The binder covers a mostly helical surface of Aste57867_7934, a protein from Aphanomyces stellatus. Leucine, methionine and aromatic side chains make much of this patch hydrophobic, with a few polar and charged residues among them and a short stretch of loop alongside.

Target sequence: MTISKTPETSIAADVLATAFLHYPPFDFAFEGENEEAQARKLRILFRCCVQAARLFGGIVQTEDKNGALLWLPGPKASLGLCDELRSGMGMLPFQLGFRQTWRLSQDGIMQYILQHANVERMGYIWLVGVDAKCQGKGYCRILMEQAMDEMKSQGMTECWLSTDTETNVKRYERLGFDVVHMKLGQSSGHTAWIMRKLT

The binder is a nanobody (VHH) of 117 residues, with this starting sequence: EVQLVESGGGLVQPGGSLRLSCAASGGTDISYWMGWFRQAPGKEREFVAAIVPFDGLTAYADSVKGRFTISADNSKNTAYLQMNSLKPEDTAVYYCAKFHVFVYRDWGQGTLVTVSS

Predicted complex (target, then binder):
């Protein structure tokens, strides 16, 4: 299984939407909506995220299109208004709902990272998703390794991410990441783990 | 870096009116969404109203439609919430916010609105 030379952005968004269905922050944000509506809203959201990664960072996709990863360089890890508009995010509150958009905001996660990272030399692993039929087959490892190689080639010395499950914490620890901070979500009551790998 | 300052809260009788203001400073002049959320004791913050200042697009929670009007003055980087026909269930701390999907948002410390006889 190899990395695609020509990422397909629509397929990447679809894989991410399926992979993140019922993931804690999205489960909280779309609470009370049926599964079809949640899946549709995730596709809308991740199409914008894929566009942002295409414009400002990187997209890593497996050749079979069953795994995708989005990353941003440190200076773009906190998207400004113009970056959001160029990514199509301006209408998201209407497309997702204002309450849902409020719940998606991650208080303090990116703020912590930007305060403690060497922002000019960091890469941020934003979203990683793998098709359920491909779980346990090394997809996440290959995607992460390729992303970190791309970050290294651009002079980045730090790789940062956050995750919302203990399973993923263990997965990233096996890839050389360390937990550097934990935050309790004020609205959700769920824990996020902020992790870092030095390169 | 962006500062949001709310004003206009207070005590008002049922059926009365208040006008809240939210002035933004210290960041970009252009915010995509400015709006209001409110939080009653023991409850989650809930959406009230929002506006995109430059194109005038507005949205309202169902519970306030027809009673509340949001507006913006772009020259002052300020949003206003006109609150009419107030009810006791509108009692809450009202927070102004500018928001983005994946970036933490800026908001003020809140202004208390109490609706009671």
């Amino acid at each position: 299984m190899t990395i695609s030379k020509t990422p397909e952005t629509s397929i990447a968004a679809d894989v991410l939407a399926t992979a993140f269905l019922h993931y804690p922050p999205f489960d909280f944000a779309f609470e009370g909506e049926n599964e079809e509506a949640q899946a549709r809203k995730l596709r809308i959201l991740f199409r914008c995220c894929v566009q942002a990664a295409r414009l400002f960072g990187g997209i890593v996709q497996t050749e079979d299109k069953n795994g995708a990863l989005l990353w941003l360089p440190g200076p773009k890890a906190s998207l400004g208004l113009c970056d959001e508009l160029r990514s199509g995010m301006g209408m998201l509150p209407f497309q997702l709902g204002f309450r849902q958009t409020w719940r998606l905001s991650q208080d303090g996660i990116m703020q912590y990272i930007l305060q403690h990272a060497n922002v000019e030399r960091m890469g941020y692993i934003w979203l990683v998703g793998v098709d359920a039929k491909c779980q346990g087959k090394g997809y996440c490892r290959i995607l992460m390794e390729q992303a970190m190689d791309e970050m290294k080639s651009q002079g980045m010395t730090e790789c940062w991410l956050s995750t919302d499950t203990e399973t993923n914490v263990k997965r990233y620890e096996r890839l050389g990441f360390d937990v550097v901070h934990m935050k309790l979500g004020q609205s959700s009551g769920h824990t996020a783990w902020i992790m870092r790998k030095l390169t | 870096e962006v500062q949001l300052v709310e004003s206009g809260g207070g005590l008002v009788q049922p059926g009365g009116s208040l006008r809240l203001s939210c002035a933004a400073s210290g960041g970009t002049d252009i915010s995509y969404w400015m709006g209001w959320f409110r939080q009653a004791p023991g409850k989650e913050r809930e959406f009230v109203a929002a506006i995109v200042p430059f194109d005038g697009l507005t949205a309202y929670a169902d519970s306030v439609k027809g009673r509340f009007t949001i507006s913006a003055d772009n020259s002052k980087n300020t949003a206003y919430l006109q609150m009419n026909s107030l009810k006791p269930e509108d009692t809450a701390v009202y927070y102004c916010a500018k928001f983005h999907v994946f970036v933490y948002r800026d908001w003020g410390q809140g202004t208390l609105v109490t609706v009671s006889s």

All structures and binding outcomes described here are computational predictions, not measurements. Residues are numbered sequentially along each chain, without an antibody numbering scheme.

At the start, the binder's CDR1 lies against target Leu81, Leu85 and Gly90, and its Trp33 reaches Pro93, Phe94 and Phe98. CDR2 also meets these two phenylalanines, while CDR3 reaches target Leu45, Glu84 and Leu92. The framework contributes too, surrounding target Trp102 and forming a salt bridge from binder Glu44 to target Arg103. Each trial makes one or more substitutions in the baseline, the best design so far, and is compared with it.

## Trial 1: R105D

With R105D in CDR3, the modelled interface improves greatly. Binder Arg105 rests against target Trp102 and hydrogen-bonds to its backbone, whereas Asp105 has no lasting contact with the target. Elsewhere, binder Arg45 gains a backbone hydrogen bond to Trp102, and binder Val101 gains target Glu84 and Met89. Binder Phe102 leaves target Cys49 and Trp126.

Since the aspartate holds on to nothing, the benefit may come from the way CDR3 resettles. Asp105 enters the baseline.

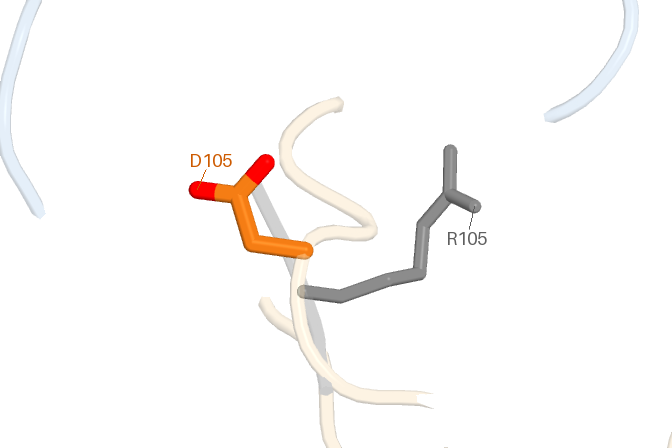
R105D, with the old binder laid onto the new pose, the old side chain in gray and the new in orange; target residues are blue in close-ups, but none is near enough to draw here. These views use one predicted model apiece and draw its polar contacts as dashes; a bond that most other predictions lack is treated as absent in the text.

## Trial 2: F102S and Y104F

F102S and Y104F are made together in CDR3, and the modelled interface deteriorates sharply. In the baseline, binder Phe102 sits among target Leu45, Leu92, Thr101 and Leu104. Binder Tyr104 hydrogen-bonds to target Thr101 and lies against Trp102 and Ser105.

The variant cannot be placed reliably on the target, so its contacts are unknown. A ring and a hydroxyl disappear at once, and their effects cannot be separated. Neither substitution is kept.

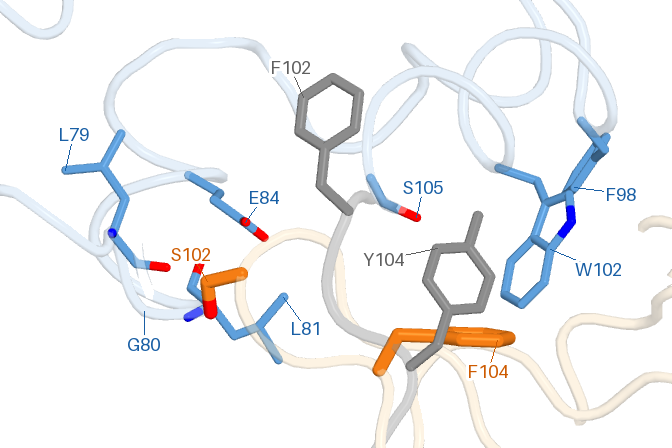
F102S and Y104F, with the variant laid onto the earlier pose, near target Leu81, Glu84, Phe98, Trp102 and Ser105.

## Trial 3: H100N

The modelled interface deteriorates with H100N in CDR3. Binder His100 touches target Gly80, Leu81 and Glu84 and hydrogen-bonds to the glutamate. Asn100 keeps only the packing against Glu84, although binder Val101 picks up target Pro93. The smaller amide probably covers this stretch less well than the histidine ring. His100 stays.

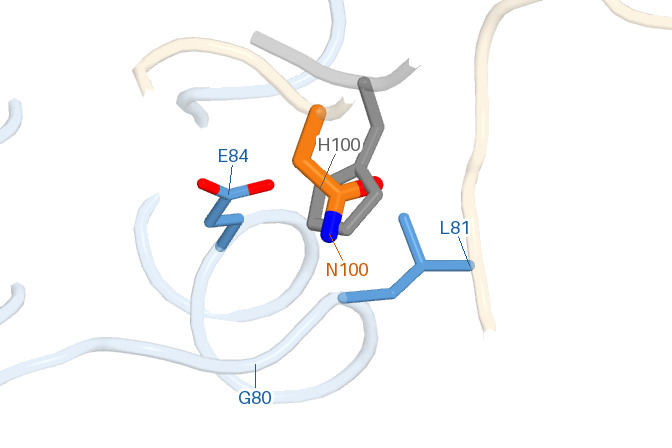
H100N beside target Gly80, Leu81 and Glu84.

## Trial 4: H100R and Y104F

When H100R is paired with Y104F, the modelled interface deteriorates. Binder Arg100 preserves the histidine's packing, forms a salt bridge with target Glu84 and hydrogen-bonds to the backbone of Leu79. Binder Phe104 lies against target Thr101, Trp102 and Ser105 but lacks the hydroxyl that bonds to Thr101.

Among other shifts, binder Trp33 gains a hydrogen bond to the backbone of target Gly90, and binder Arg45 loses its bond to target Trp102. The missing hydroxyl may outweigh the new bonds, though a paired change cannot establish that. The baseline stands.

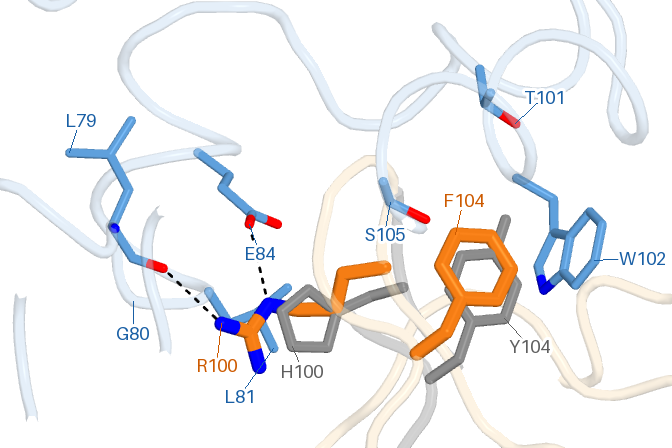
H100R and Y104F with target Leu79, Glu84, Thr101, Trp102 and Ser105.

## Trial 5: Y104V

On making Y104V alone, the modelled interface deteriorates severely. No dependable pose emerges for the variant. Valine is short and branched, so it probably can neither reach target Trp102 and Ser105 as the tyrosine ring does nor replace the hydrogen bond to Thr101. The binder keeps Tyr104.

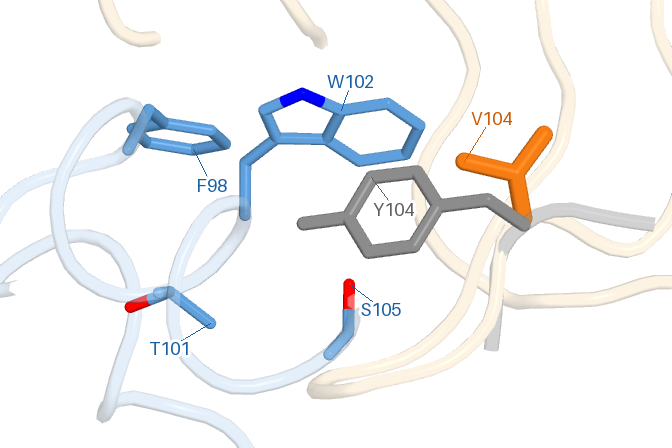
Y104V near target Phe98, Thr101, Trp102 and Ser105.

## Trial 6: H100R and F102S

H100R now accompanies F102S, and the modelled interface deteriorates by a wide margin. Binder Ser102 exchanges the phenylalanine's hydrophobic contacts for a hydrogen bond to target Glu84. Binder Arg100 merely rests against that glutamate, without the salt bridge or backbone bond it makes in trial 4. Binder Tyr104 also loses touch with target Ser105.

The same arginine can thus make quite different contacts depending on its neighbours. The pair is discarded.

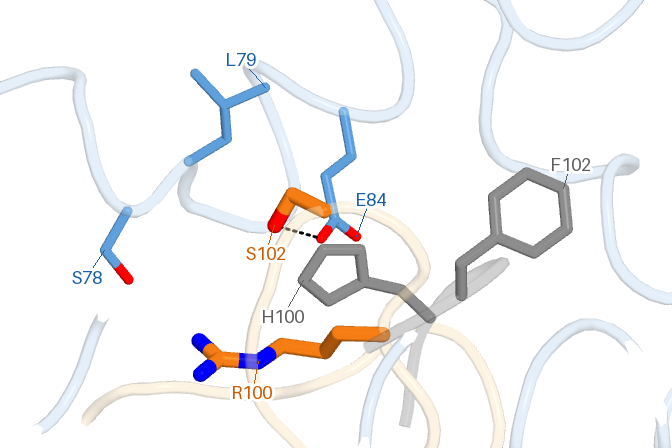
H100R and F102S, with the old binder laid onto the new pose, near target Ser78, Leu79 and Glu84.

## Trial 7: I30D and H100R

With I30D in CDR1 and H100R in CDR3, the modelled interface improves. Binder Ile30 has no persistent contact in the baseline, but Asp30 hydrogen-bonds to the backbone of target Leu81. Binder Arg100 retains the histidine's packing on target Gly80, Leu81 and Glu84, adding the salt bridge to Glu84 and the bond to the Leu79 backbone. The bond from binder Trp33 to target Gly90 also returns.

The chemistry is complementary: a carboxylate can accept a hydrogen bond from a backbone NH, while arginine can donate one to a carbonyl. The two may secure this edge of the patch together. Both are carried forward.

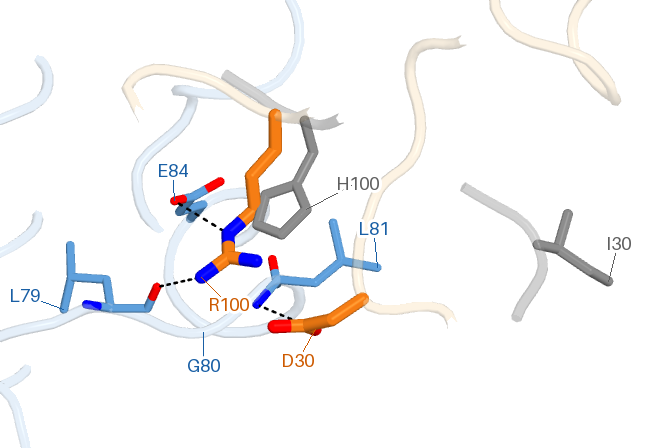
I30D and H100R with target Leu79, Gly80, Leu81 and Glu84.

## Trial 8: R100T and V103Y

After the CDR3 substitutions R100T and V103Y, the modelled interface deteriorates greatly. Binder Val103 only grazes target Glu84 and Ser105 in the baseline, and the variant's placement is too uncertain to give new contacts. Threonine lacks the length and charge with which Arg100 engages target Leu79 and Glu84, while a tyrosine might crowd CDR3. Either could be responsible, and both are dropped.

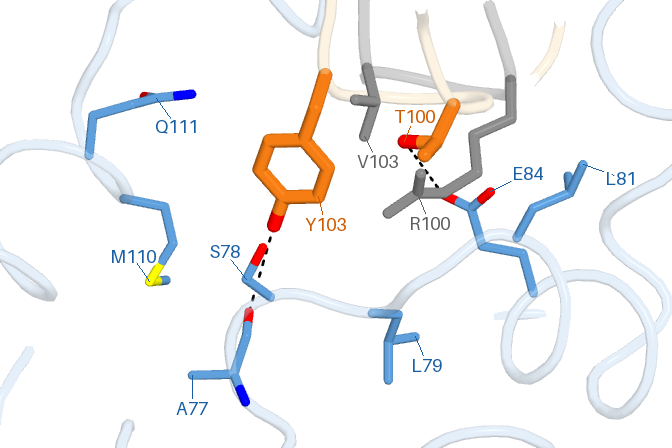
R100T and V103Y near target Leu79, Leu81, Glu84, Met110 and Gln111.

## Trial 9: F102L and Y104W

F102L comes with Y104W, and the modelled interface deteriorates steeply. Binder Leu102 gives up the phenylalanine's contacts with target Leu45, Thr101 and Leu104, instead touching Met89 and making a backbone hydrogen bond to Glu84. Binder Trp104 covers the same residues as tyrosine but makes no hydrogen bond to target Thr101.

The binder also loses the Arg100 salt bridge and the Trp33 hydrogen bond, which suggests that even conservative changes can disturb other parts of the interface. The baseline is unchanged.

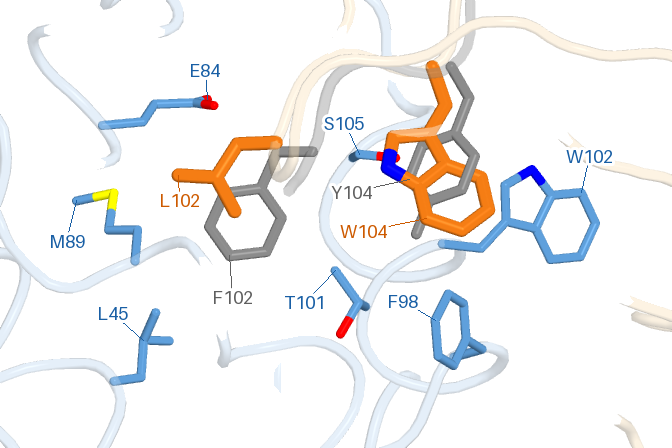
F102L and Y104W among target Leu45, Glu84, Met89, Thr101 and Trp102.

## Trial 10: Y104V

Y104V is repeated with Asp30 and Arg100 present, and again the modelled interface deteriorates severely. As before, the variant has no trustworthy pose. The added bonds around target Leu79 and Leu81 apparently cannot make up for removing the tyrosine from target Thr101, Trp102 and Ser105. Tyr104 remains in the binder.

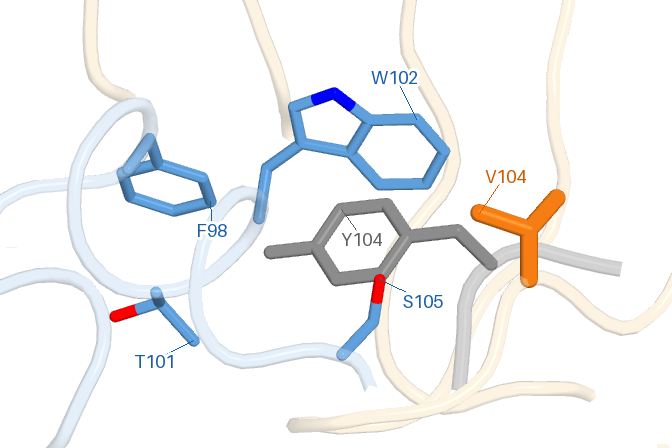
Y104V with target Phe98, Thr101, Trp102 and Ser105.

## Trial 11: Y104F

With Y104F on its own, the modelled interface deteriorates sharply. Only the hydroxyl is removed, yet the binder can no longer be positioned with confidence. This points to the hydrogen bond with target Thr101 as an important part of the tyrosine's role. It also fits trials 4 and 9, where other rings preserve the packing without that bond and the designs fare worse. The substitution is not kept.

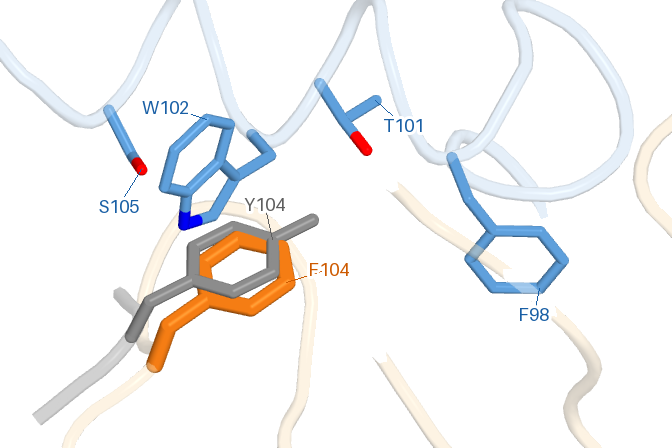
Y104F beside target Phe98, Thr101, Trp102 and Ser105.

## Trial 12: R100K

R100K conserves the positive charge, and the modelled interface deteriorates greatly. Binder Lys100 still bonds to the backbone of target Leu79 and touches Leu81 and Glu84, but the salt bridge and the Gly80 contact are gone. Binder Trp33 loses its bond to target Gly90, and gains elsewhere, including a backbone bond from binder Val101 to Glu84, do not compensate.

Arginine's broad guanidinium group can probably serve Leu79 and Glu84 at once in a way that lysine's single amino group does not. Arg100 stays.

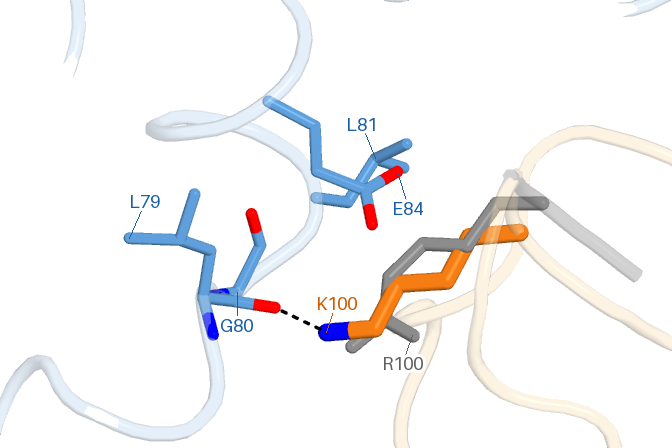
R100K near target Leu79, Gly80, Leu81 and Glu84.

## Trial 13: F102S

The modelled interface improves when F102S is made alone. Binder Phe102 gives up target Leu45, Thr101 and Leu104, and Ser102 hydrogen-bonds to target Glu84, whose carboxylate suits a hydroxyl donor. Binder Phe99 gains target Pro93, while binder Glu44 loses its contact with target Trp102. Ser102 joins the baseline.

Compare trial 6, whose variant differs from this one only in having Ile30. Asp30 therefore makes a large predicted difference when Arg100 and Ser102 are present, perhaps by helping the arginine hold its bridging position.

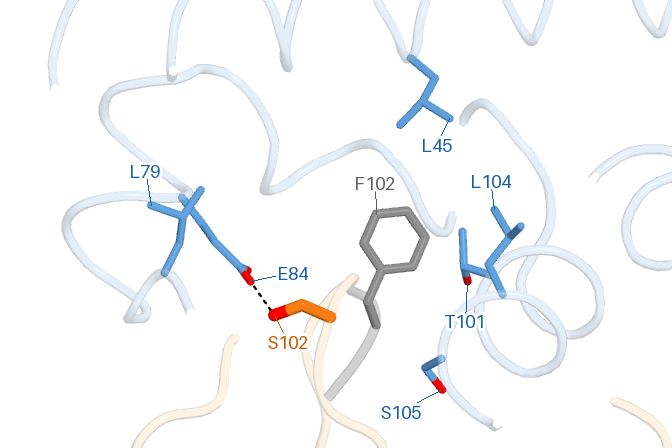
F102S among target Leu45, Leu79, Glu84, Thr101 and Leu104.

## Trial 14: Y32F

Following Y32F in CDR1, the modelled interface deteriorates. Binder Tyr32 lies against target Leu81, Leu85 and Gly90, whereas Phe32 only brushes Leu81. The tyrosine shows no hydrogen bond to the target, so the contacts do not explain why removing its hydroxyl loosens the packing. Tyr32 is retained.

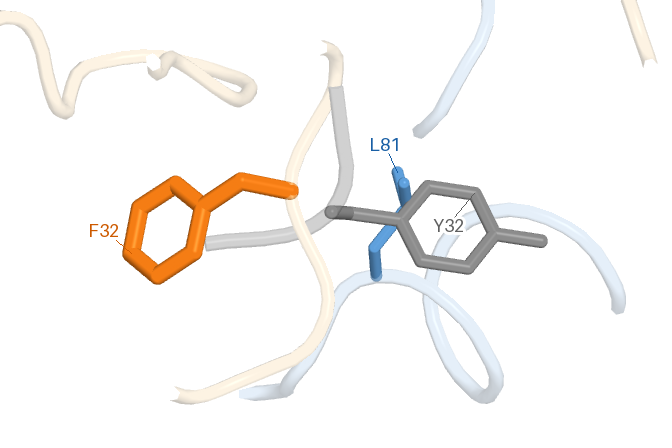
Y32F, with the old binder laid onto the new pose, beside target Leu81.

## Trial 15: V101F and D105R

V101F and D105R are combined in CDR3, and the modelled interface improves. Binder Phe101 keeps the valine's contacts with target Met89, Leu92, Pro93 and Thr101 and extends to Leu45. Both Phe101 and binder Ser102 gain backbone hydrogen bonds to target Glu84. Binder Arg105, like the aspartate it replaces, makes no stable contact.

The larger ring plausibly fills hydrophobic space vacated by binder Phe102, but neither substitution is tested alone here. The return of Arg105 does show that trial 1 is no general rule against arginine at that position. Both substitutions are kept.

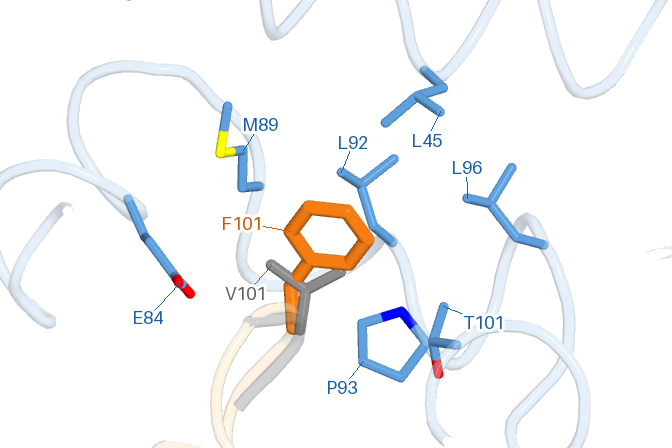
V101F among target Leu45, Glu84, Met89, Leu92, Pro93 and Thr101.

## What the target wants from a binder

The best design overall comes from trial 15 and carries I30D, H100R, V101F and F102S relative to the start. Its modelled interface is greatly improved over the starting one and is predicted with confidence.

Final sequence: EVQLVESGGGLVQPGGSLRLSCAASGGTDDSYWMGWFRQAPGKEREFVAAIVPFDGLTAYADSVKGRFTISADNSKNTAYLQMNSLKPEDTAVYYCAKFRFSVYRDWGQGTLVTVSS

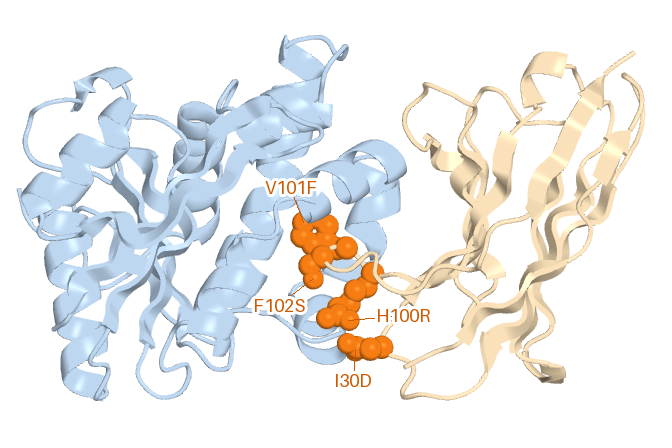
The whole final complex, with the target in pale blue, the binder in pale orange and the side chains that differ from the start as orange spheres.

The predictions favor aromatic cover for the hydrophobic centre. Binder Trp33, Phe47 and Phe99 gather around target Phe98, binder Phe101 reaches target Leu45, Met89 and Leu92, and framework Phe37 and Trp107 meet target Trp102. Of these binder positions, only 101 is varied, so the case for the others rests on contacts alone.

At the polar edge, the predictions favor a combination: binder Asp30 for the backbone of target Leu81, Arg100 to span target Leu79 and Glu84, and, with both in place, a small hydrogen-bond donor, Ser102, for Glu84. They also favor tyrosine at binder positions 32 and 104, the former packing against target Leu85 and Gly90 and the latter offering a ring to target Trp102 and a hydroxyl to Thr101.

The changes to avoid, on these predictions, are removing either tyrosine's hydroxyl, placing lysine or a short polar side chain at binder position 100, and introducing Ser102 without the supporting Asp30 and Arg100.